# A minibinder against HutD: design review

An arginine on a loop of HutD, a protein from Alphaproteobacteria, was the most distinctive residue of this site, with side chains from both helices of the 65-residue starting minibinder gathered around it.

Target sequence: MITRLDPATYRRTPWKNGGGITTDIAEHDDLWRFGRTPIVAGGPFSDYAGFDRLQVLVAGRGLVLETPEGEIDVRTPFQPVRFAGETRIVSRLEAGPVEVVNLIGRRTAVTLDLVVLFGGQQQWLDAGTHIVYCPLEAATVETGKDCHQLATDHGLRIAAGHSTMLTCRDGRVIVASIV

Starting binder: MSRYNLSPEEREAAQELHYRVMKALIALEREKKRDPGGFTDADQEAYDFLEALLDILEEILGYPI

The predicted pose of the binder on its target:
Amino acid sequence: MITRLDPATYRRTPWKNGGGITTDIAEHDDLWRFGRTPIVAGGPFSDYAGFDRLQVLVAGRGLVLETPEGEIDVRTPFQPVRFAGETRIVSRLEAGPVEVVNLIGRRTAVTLDLVVLFGGQQQWLDAGTHIVYCPLEAATVETGKDCHQLATDHGLRIAAGHSTMLTCRDGRVIVASIV
Amino acid sequence: MSRYNLSPEEREAAQELHYRVMKALIALEREKKRDPGGFTDADQEAYDFLEALLDILEEILGYPI
């Protein structure tokens, strides 16, 4: 089953301090969420103990995440990183504001993956939930016999009953998998 | 919850303190991993204080990520 994700339907959550807004593109109860967030200044990340997180840079010059185990480099656009939600993190911006996409999920309930497909690339989607999100310029994707044209900030929510191939024909898409 | 009415200057000061508290916790955790036997009772007391302060700051500021 495939449902279109339209920006008019996204849930926008103001920060407690009023300093910004997170856009939740897709979610399921308290189990997982997929969203896009501007980061305008370096600073601490919130504690998401019991969750795993994946993050990808989609706009701006990048950021670096300082942790007790070392630095996590988020300066390469469209290259996901993975870290535990309980990791203490302070970010610093390379050069000005950025935007990131986050996939966050409860470790005991779901297994997460996040990849970026460019035109000509394919991804095997196992049975489960998949979010195909168009973060920048328009993209065209195929799954099964269906072809979908996605405008900026649009996407697909796929409930896959069995394995299927996703092909990015044009543009780029972020593919979140929750199994 | 944004039930705290912070002026722009108060917000900036709280954000700076939040940043410094988190940096200190990261440094203490890194040092404890590097030399567990050298982590004193005083270090643990400082860590516990900073954790409590971090909780208060996160309540006040409410970061989204």
């Amino acid at each position: 089953m495939i449902t279109r994700l339209d920006p008019a339907t996204y849930r926008r959550t103001p920060w407690k301090n009023g300093g910004g807004i997170t856009t939740d593109i897709a979610e399921h109860d308290d189990l997982w969420r997929f969203g896009r967030t501007p980061i305008v200044a370096g600073g601490p990340f919130s504690d998401y103990a019991g969750f795993d997180r994946l993050q990808v840079l989609v706009a701006g010059r990048g950021l670096v995440l300082e942790t007790p185990e070392g630095e996590i480099d988020v300066r390469t656009p469209f290259q996901p990183v993975r870290f535990a939600g309980e990791t203490r993190i302070v970010s610093r911006l390379e050069a000005g504001p950025v935007e990131v996409v986050n996939l966050i999920g409860r470790r005991t309930a779901v297994t997460l993956d996040l990849v970026v497909l460019f035109g000509g690339q394919q991804q095997w989607l196992d049975a489960g939930t998949h979010i195909v999100y168009c973060p920048l310029e328009a993209a065209t994707v195929e799954t099964g016999k269906d072809c979908h044209q996605l405008a900026t900030d649009h996407g697909l929510r796929i409930a896959a009953g069995h394995s299927t191939m996703l092909t990015c024909r044009d543009g780029r898409v972020i593919v979140a998998s929750i199994v | 919850m944004s039930r705290y009415n912070l002026s722009p200057e108060e917000r900036e000061a709280a954000q700076e303190l939040h940043y410094r508290v988190m940096k200190a916790l990261i440094a203490l955790e890194r040092e404890k991993k590097r030399d567990p036997g050298g982590f004193t009772d005083a270090d643990q007391e400082a860590y516990d204080f900073l954790e409590a302060l971090l909780d208060i700051l996160e309540e006040i500021l409410g970061y989204p990520i």

All structures and binding effects described here were computed, and none was measured. Each step applied one or more substitutions to the running best, initially the starting binder.

## The helices and the rim around target Arg88

The first step put isoleucine in place of binder Glu29, glutamine in place of Glu51 and tyrosine in place of Ile65. Both glutamates had formed salt bridges with target Arg88, while Ile65 lay against target Thr37, Ile39 and Phe45. The variant scored below the start and yielded no reliable pose. Lost charge pairing or crowding at the terminus could have been responsible.

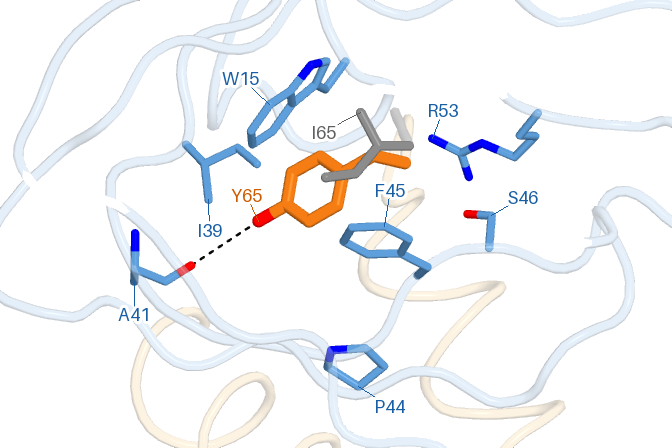
Tyrosine (orange) in place of binder Ile65 (gray), with target residues (blue) including Trp15, Ile39, Phe45 and Arg53. Throughout, dashed lines are the polar contacts of just the one model drawn; the text follows the consensus of the predictions, so the two can differ.

Isoleucine in place of binder His18 altered a first-helix residue that rested on target Pro44. This was predicted to be deleterious, and the binder could not be placed with confidence. A β-branched side chain may have suited the helix, or the proline's face, less well than a flat ring.

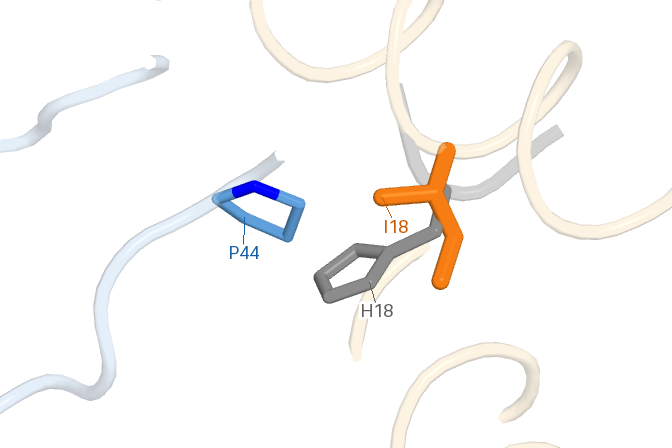
Isoleucine in place of binder His18, beside target Pro44.

Next came tyrosine in place of binder Lys33, the salt-bridge partner of target Glu69. The result was inferior by the score. Its pose was uncertain, but losing a positive charge beside an acidic loop was a plausible cause.

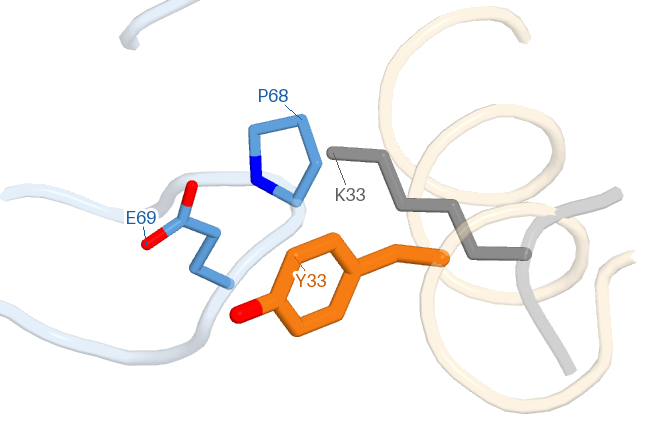
Tyrosine in place of binder Lys33, with target Pro68 and Glu69.

The binder's second helix then received aspartate in place of Glu51, methionine in place of Glu58 and isoleucine in place of Glu59. Glu51 had paired with target Arg88, while the others only grazed target Phe45 and Lys16, respectively. Predicted affinity was lower, so the start remained the running best. Aspartate may have been too short for the salt bridge, though no dependable pose emerged and the substitutions were not separated.

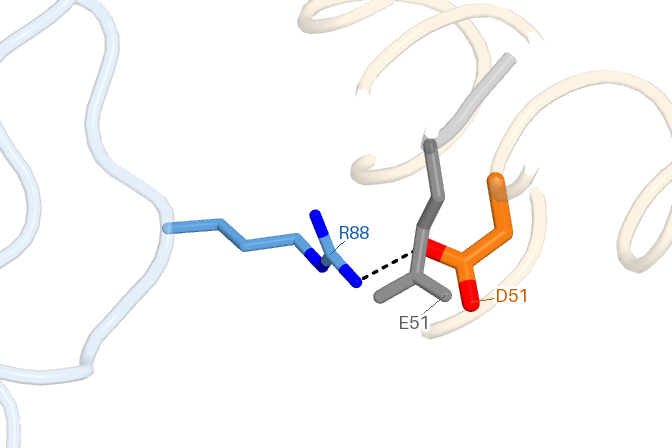
Aspartate in place of binder Glu51, near target Arg88.

## The C-terminal tail and the surface around target Pro44

Alanine in place of binder Pro64 changed a tail residue that touched target Trp15 and hydrogen-bonded through its backbone to target Tyr48. The substitution was predicted to be neutral and was not kept. The pose shifted, leaving Ala64 just brushing target Lys16. Binder Arg11 and Leu61 lost contacts with target Asn17, and binder Ile65 left target Ile39. The contacts did not explain why the score held.

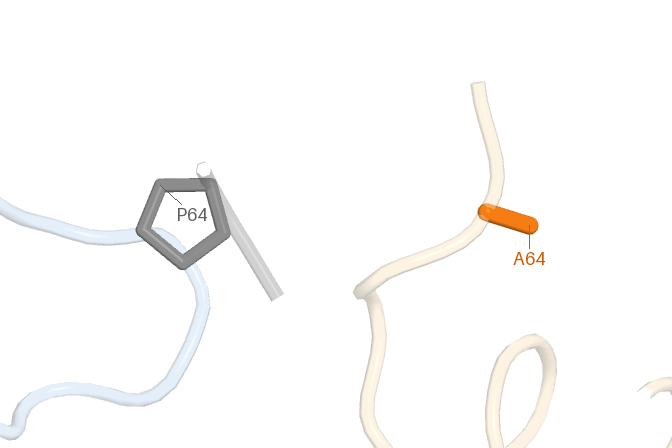
Alanine in place of binder Pro64, with the old binder overlaid on the new pose.

Proline went in place of binder Tyr63, whose backbone had hydrogen-bonded to target Ser46. This variant scored above the start and became the running best. Pro63 lay against target Lys16 and made a backbone-to-backbone hydrogen bond with target Asn17, whose backbone also bonded to binder Gln15. Proline's restricted geometry probably helped orient the tail toward this loop.

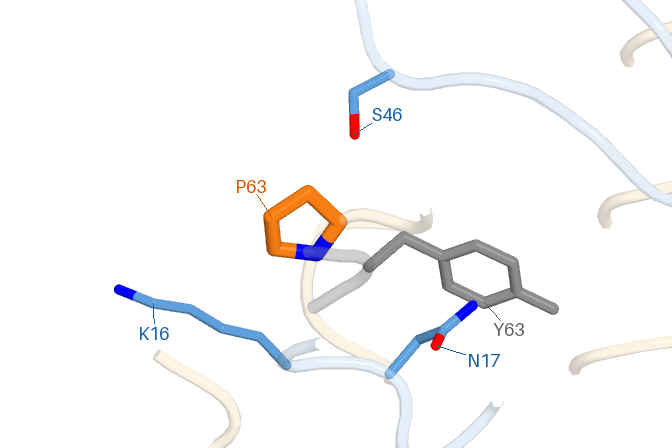
Proline in place of binder Tyr63, with target Lys16, Asn17 and Ser46 and the old binder overlaid on the new pose.

The following step put tryptophan in place of binder Met22, which sat among target Pro44, Arg88 and Val90. Predicted affinity was far lower, and the substitution was dropped. No trustworthy pose was obtained, but the rigid indole was probably too bulky for a space that flexible methionine could fit.

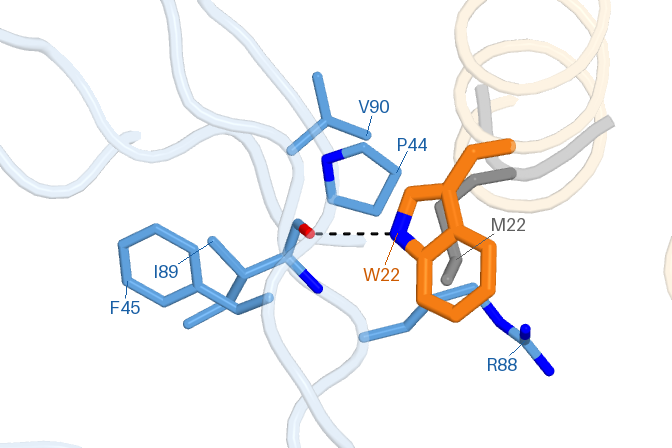
Tryptophan in place of binder Met22, among target residues including Pro44, Arg88 and Val90.

Glycine was then tried in place of binder Pro64, which by now contacted target Pro44, Phase45 and Ser46. Far superior by the score, this variant became the running best. The Gly64 backbone hydrogen-bonded to target Ser46 and Tyr48, and the backbone of binder Ile65 exchanged a bond to target Ser46 for one to target Arg53. Glycine may have allowed backbone angles that proline and alanine disfavor, although alanine had been tested only before Pro63 was present.

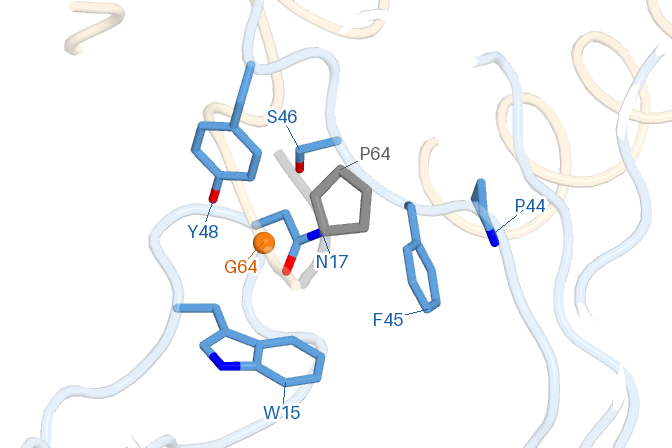
Glycine in place of binder Pro64, with target residues including Pro44, Phe45, Ser46 and Tyr48.

## The patch around target Val90 and the binder's periphery

Threonine in place of binder Tyr19 removed a ring that spanned target Gly43, Pro44 and Val90. It scored about level with the running best and was not retained. Thr19 reached only Pro44, and the salt bridge from binder Lys23 to target Glu66 disappeared, suggesting that the lost contacts contributed little.

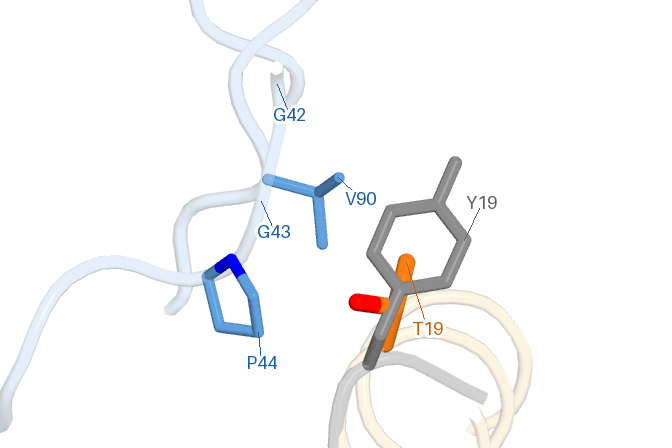
Threonine in place of binder Tyr19, with target Gly42, Gly43, Pro44 and Val90.

Leucine was tested in place of binder Lys23, which paired with target Glu66 and leaned on target Val90. Predicted affinity was essentially unchanged, and the running best stood. Leucine kept the Val90 contact, binder Arg30 took over the Glu66 salt bridge, and binder Glu29 settled against target Arg88. These adjustments may have offset the missing charge.

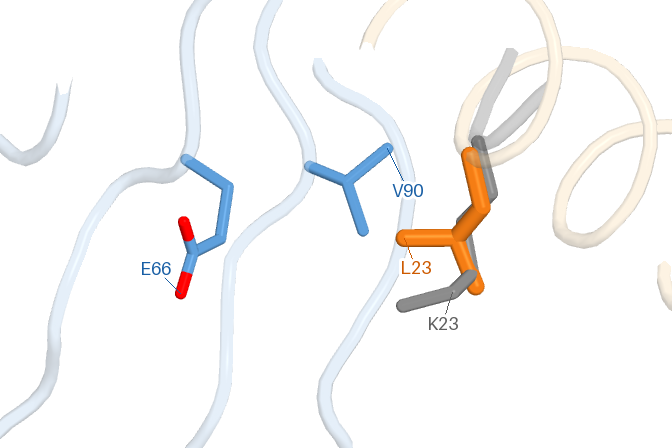
Leucine in place of binder Lys23, with target Glu66 and Val90.

At the binder's N-terminus, glutamine went in place of Met1, which had touched target Lys16. The score hardly moved, so this was also set aside. Gln1 made no persistent target contact, implying that the methionine's contact was dispensable.

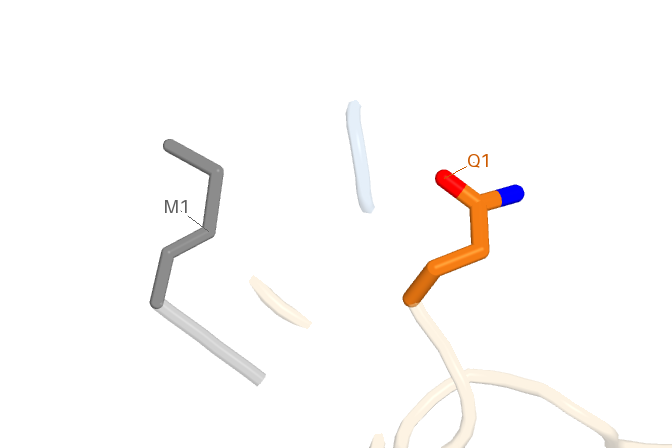
Glutamine in place of binder Met1, with the old binder overlaid on the new pose.

The next step combined glutamine in place of binder Met1, leucine in place of Lys23 and asparagine in place of Leu54. On the target, Met1 had contacted Lys16, Lys23 had met Glu66 and Val90, and Leu54 had skimmed Arg88 from the second helix. The combination was predicted to be beneficial, and all three were carried forward. Gln1 was again free of the target, Leu23 stayed on Val90, and Asn54 only skimmed Arg88. The adjustments of binder Glu29 and Arg30 recurred, and Arg30 also hydrogen-bonded to the backbone of target Gly70. The first two substitutions had been neutral singly, so the gain could have come from Asn54 or from the combination.

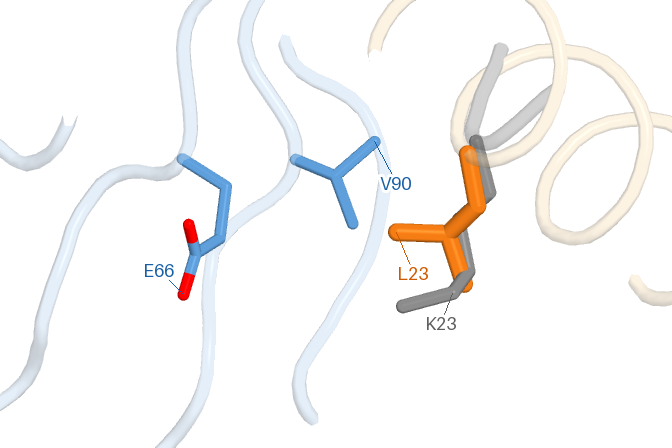
Leucine in place of binder Lys23 within the combined step, with target Glu66 and Val90.

Glutamate in place of binder Arg20 came with isoleucine in place of Leu25 and aspartate in place of Glu59. Only Leu25 had a steady target contact, with Arg88. The variant scored below the running best and was discarded. Ile25 still met Arg88 and binder Tyr19 gained target Gly42, but binder Tyr47 lost its hydrogen bond to Arg88, and binder Ile26 drew away from target Glu66 and Ile89. Looser packing around the arginine was a possible cause, not attributable to any single substitution.

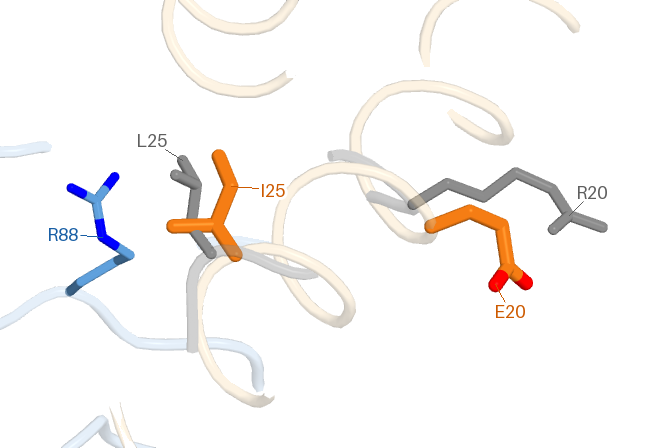
Isoleucine in place of binder Leu25 and glutamate in place of Arg20, with target Arg88.

## The target's Asn17 and Pro44 loops

Arginine was put in place of binder Gln15, phenylalanine in place of Pro63 and isoleucine in place of Gly64. On the target, Gln15 had hydrogen-bonded to Asn17, Pro63 to Lys16 and Asn17, and Gly64 to Ser46 and Tyr48. The set was predicted to be deleterious and was not adopted. Arg15 merely rested on Asn17, Phe63 moved to Ser46, and the Ile64 backbone bonded to target Trp15 and Ser46. The tail had probably lost the shape that proline and glycine gave it, though Arg15 may have contributed.

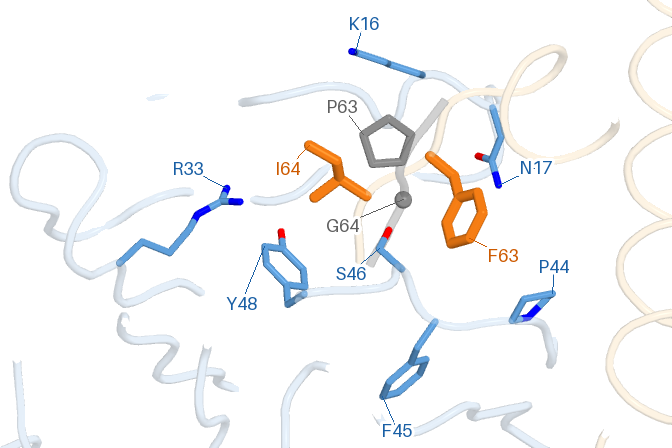
Phenylalanine in place of binder Pro63 and isoleucine in place of Gly64, with target residues including Lys16, Asn17, Ser46 and Tyr48.

Another step introduced tyrosine in place of binder Arg11, valine in place of Tyr19 and tyrosine in place of Gly62. Arg11 had hydrogen-bonded to the backbone of target Lys16 and Asn17, residues that Gly62 lightly touched, while Tyr19 covered target Gly43, Pro44 and Val90. This scored far below the running best, which stayed in place. Tyr11 lay on Asn17 without those bonds, Tyr62 grazed it, and Val19 retained only Pro44. Binder Gln15 and Arg30 also lost their bonds to target Asn17 and Gly70, respectively. Since position 19 had tolerated threonine, disruption at the Asn17 loop seemed the likelier cause.

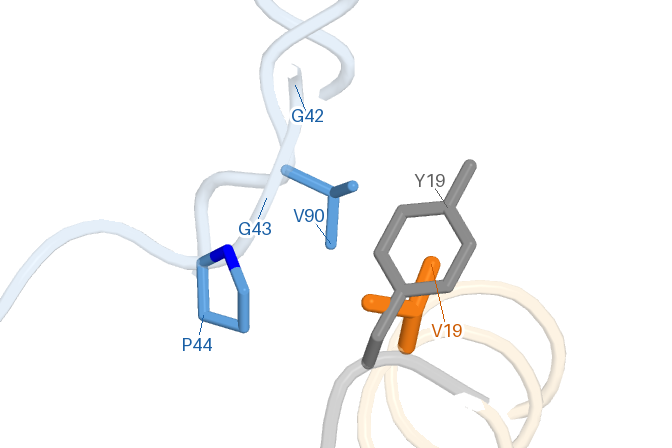
Valine in place of binder Tyr19, with target Gly42, Gly43, Pro44 and Val90.

Threonine in place of binder Tyr19 then returned, now alongside Leu23, removing the same ring from target Gly43, Pro44 and Val90. It was again predicted to be neutral and was left out. Only the Pro44 contact survived, further suggesting that the ring was optional.

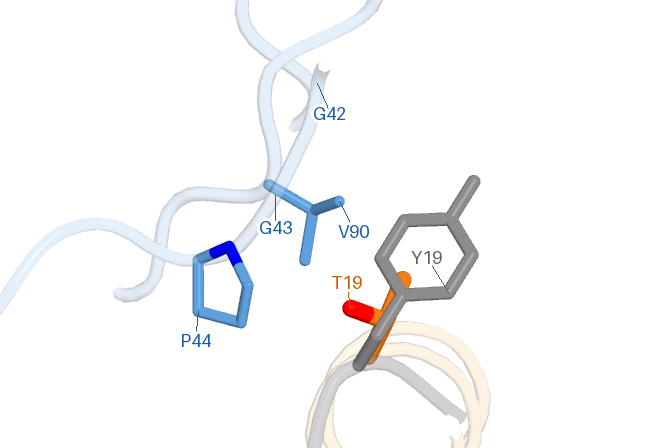
Threonine in place of binder Tyr19, beside target Gly42, Gly43, Pro44 and Val90.

Arginine in place of binder Tyr19 brought a charge to that same patch. The variant was neither superior nor inferior by the score, and tyrosine stayed. Arg19 lay along target Gly43 and Pro44, perhaps using its aliphatic stem as a stand-in for the ring.

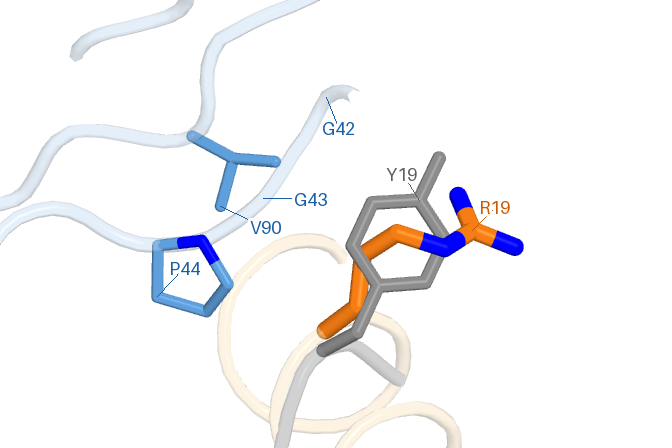
Arginine in place of binder Tyr19, with target Gly42, Gly43, Pro44 and Val90.

## The first helix against target Arg88 and Glu69

Isoleucine in place of binder Met22 was combined with phenylalanine in place of Leu25 and arginine in place of Lys33. On the target, Met22 had contacted Pro44, Arg88 and Val90, Leu25 had flanked Arg88, and Lys33 had paired with Glu69. Predicted affinity was much lower, and none was kept. Phe25 and Arg33 preserved their predecessors' contacts, but Ile22 no longer reached Arg88. Binder Arg30 also lost target Gly70, and binder Ile65 lost target Thr37. Together with the tryptophan result, this hinted that position 22 needed a long, unbranched side chain, although isoleucine was never tested alone.

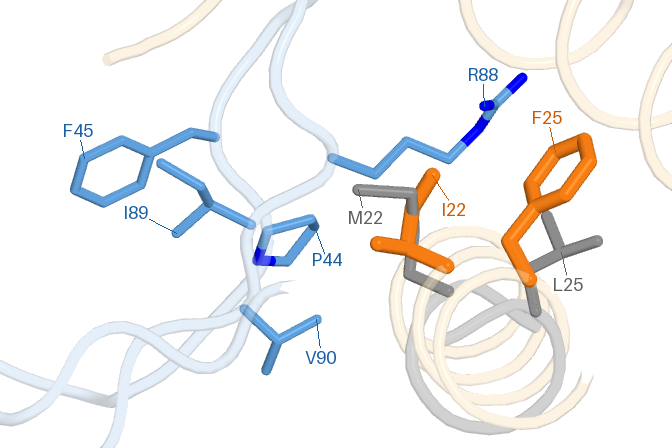
Isoleucine in place of binder Met22 and phenylalanine in place of Leu25, with target residues including Pro44, Arg88 and Val90.

## The whole interface

The best design overall carried Gln1, Leu23, Asn54, Pro63 and Gly64. It scored far above the start, and its interface was predicted with confidence.

Final binder: QSRYNLSPEEREAAQELHYRVMLALIALEREKKRDPGGFTDADQEAYDFLEALNDILEEILGPGI

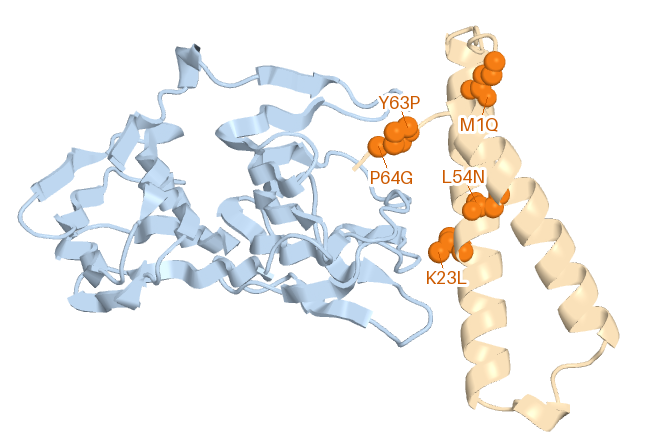
The final complex, with the target pale blue, the binder pale orange and the side chains that differ from the start as orange spheres.

The predictions favored a binder that laid nonpolar side chains across target Pro44, Arg88 and Val90, with flexible Met22 supported by Leu25 and Ile26, and with the ring of His18 on Pro44. Polar partners surrounded this patch: binder Glu29, Glu51 and Tyr47 for target Arg88, and binder Arg30 and Lys33 for target Glu66 and Glu69. Of these binder residues, only His18, Met22 and Lys33 were tested singly.

In the tail, the predictions favored Pro63 followed by Gly64, presenting backbone to target Lys16, Asn17, Ser46 and Tyr48. Binder Ile65 occupied the neighboring nonpolar surface, while binder Arg11 and Gln15 hydrogen-bonded to the target's Asn17 loop. Binder positions 1, 19 and 23 tolerated the single substitutions tried. The predictions argued against great bulk at 22, isoleucine at 18 and tyrosine at 33. Less directly, through combined steps, they also disfavored large side chains at 62 to 64 and any weakening of the polar contacts with target Arg88 or Asn17.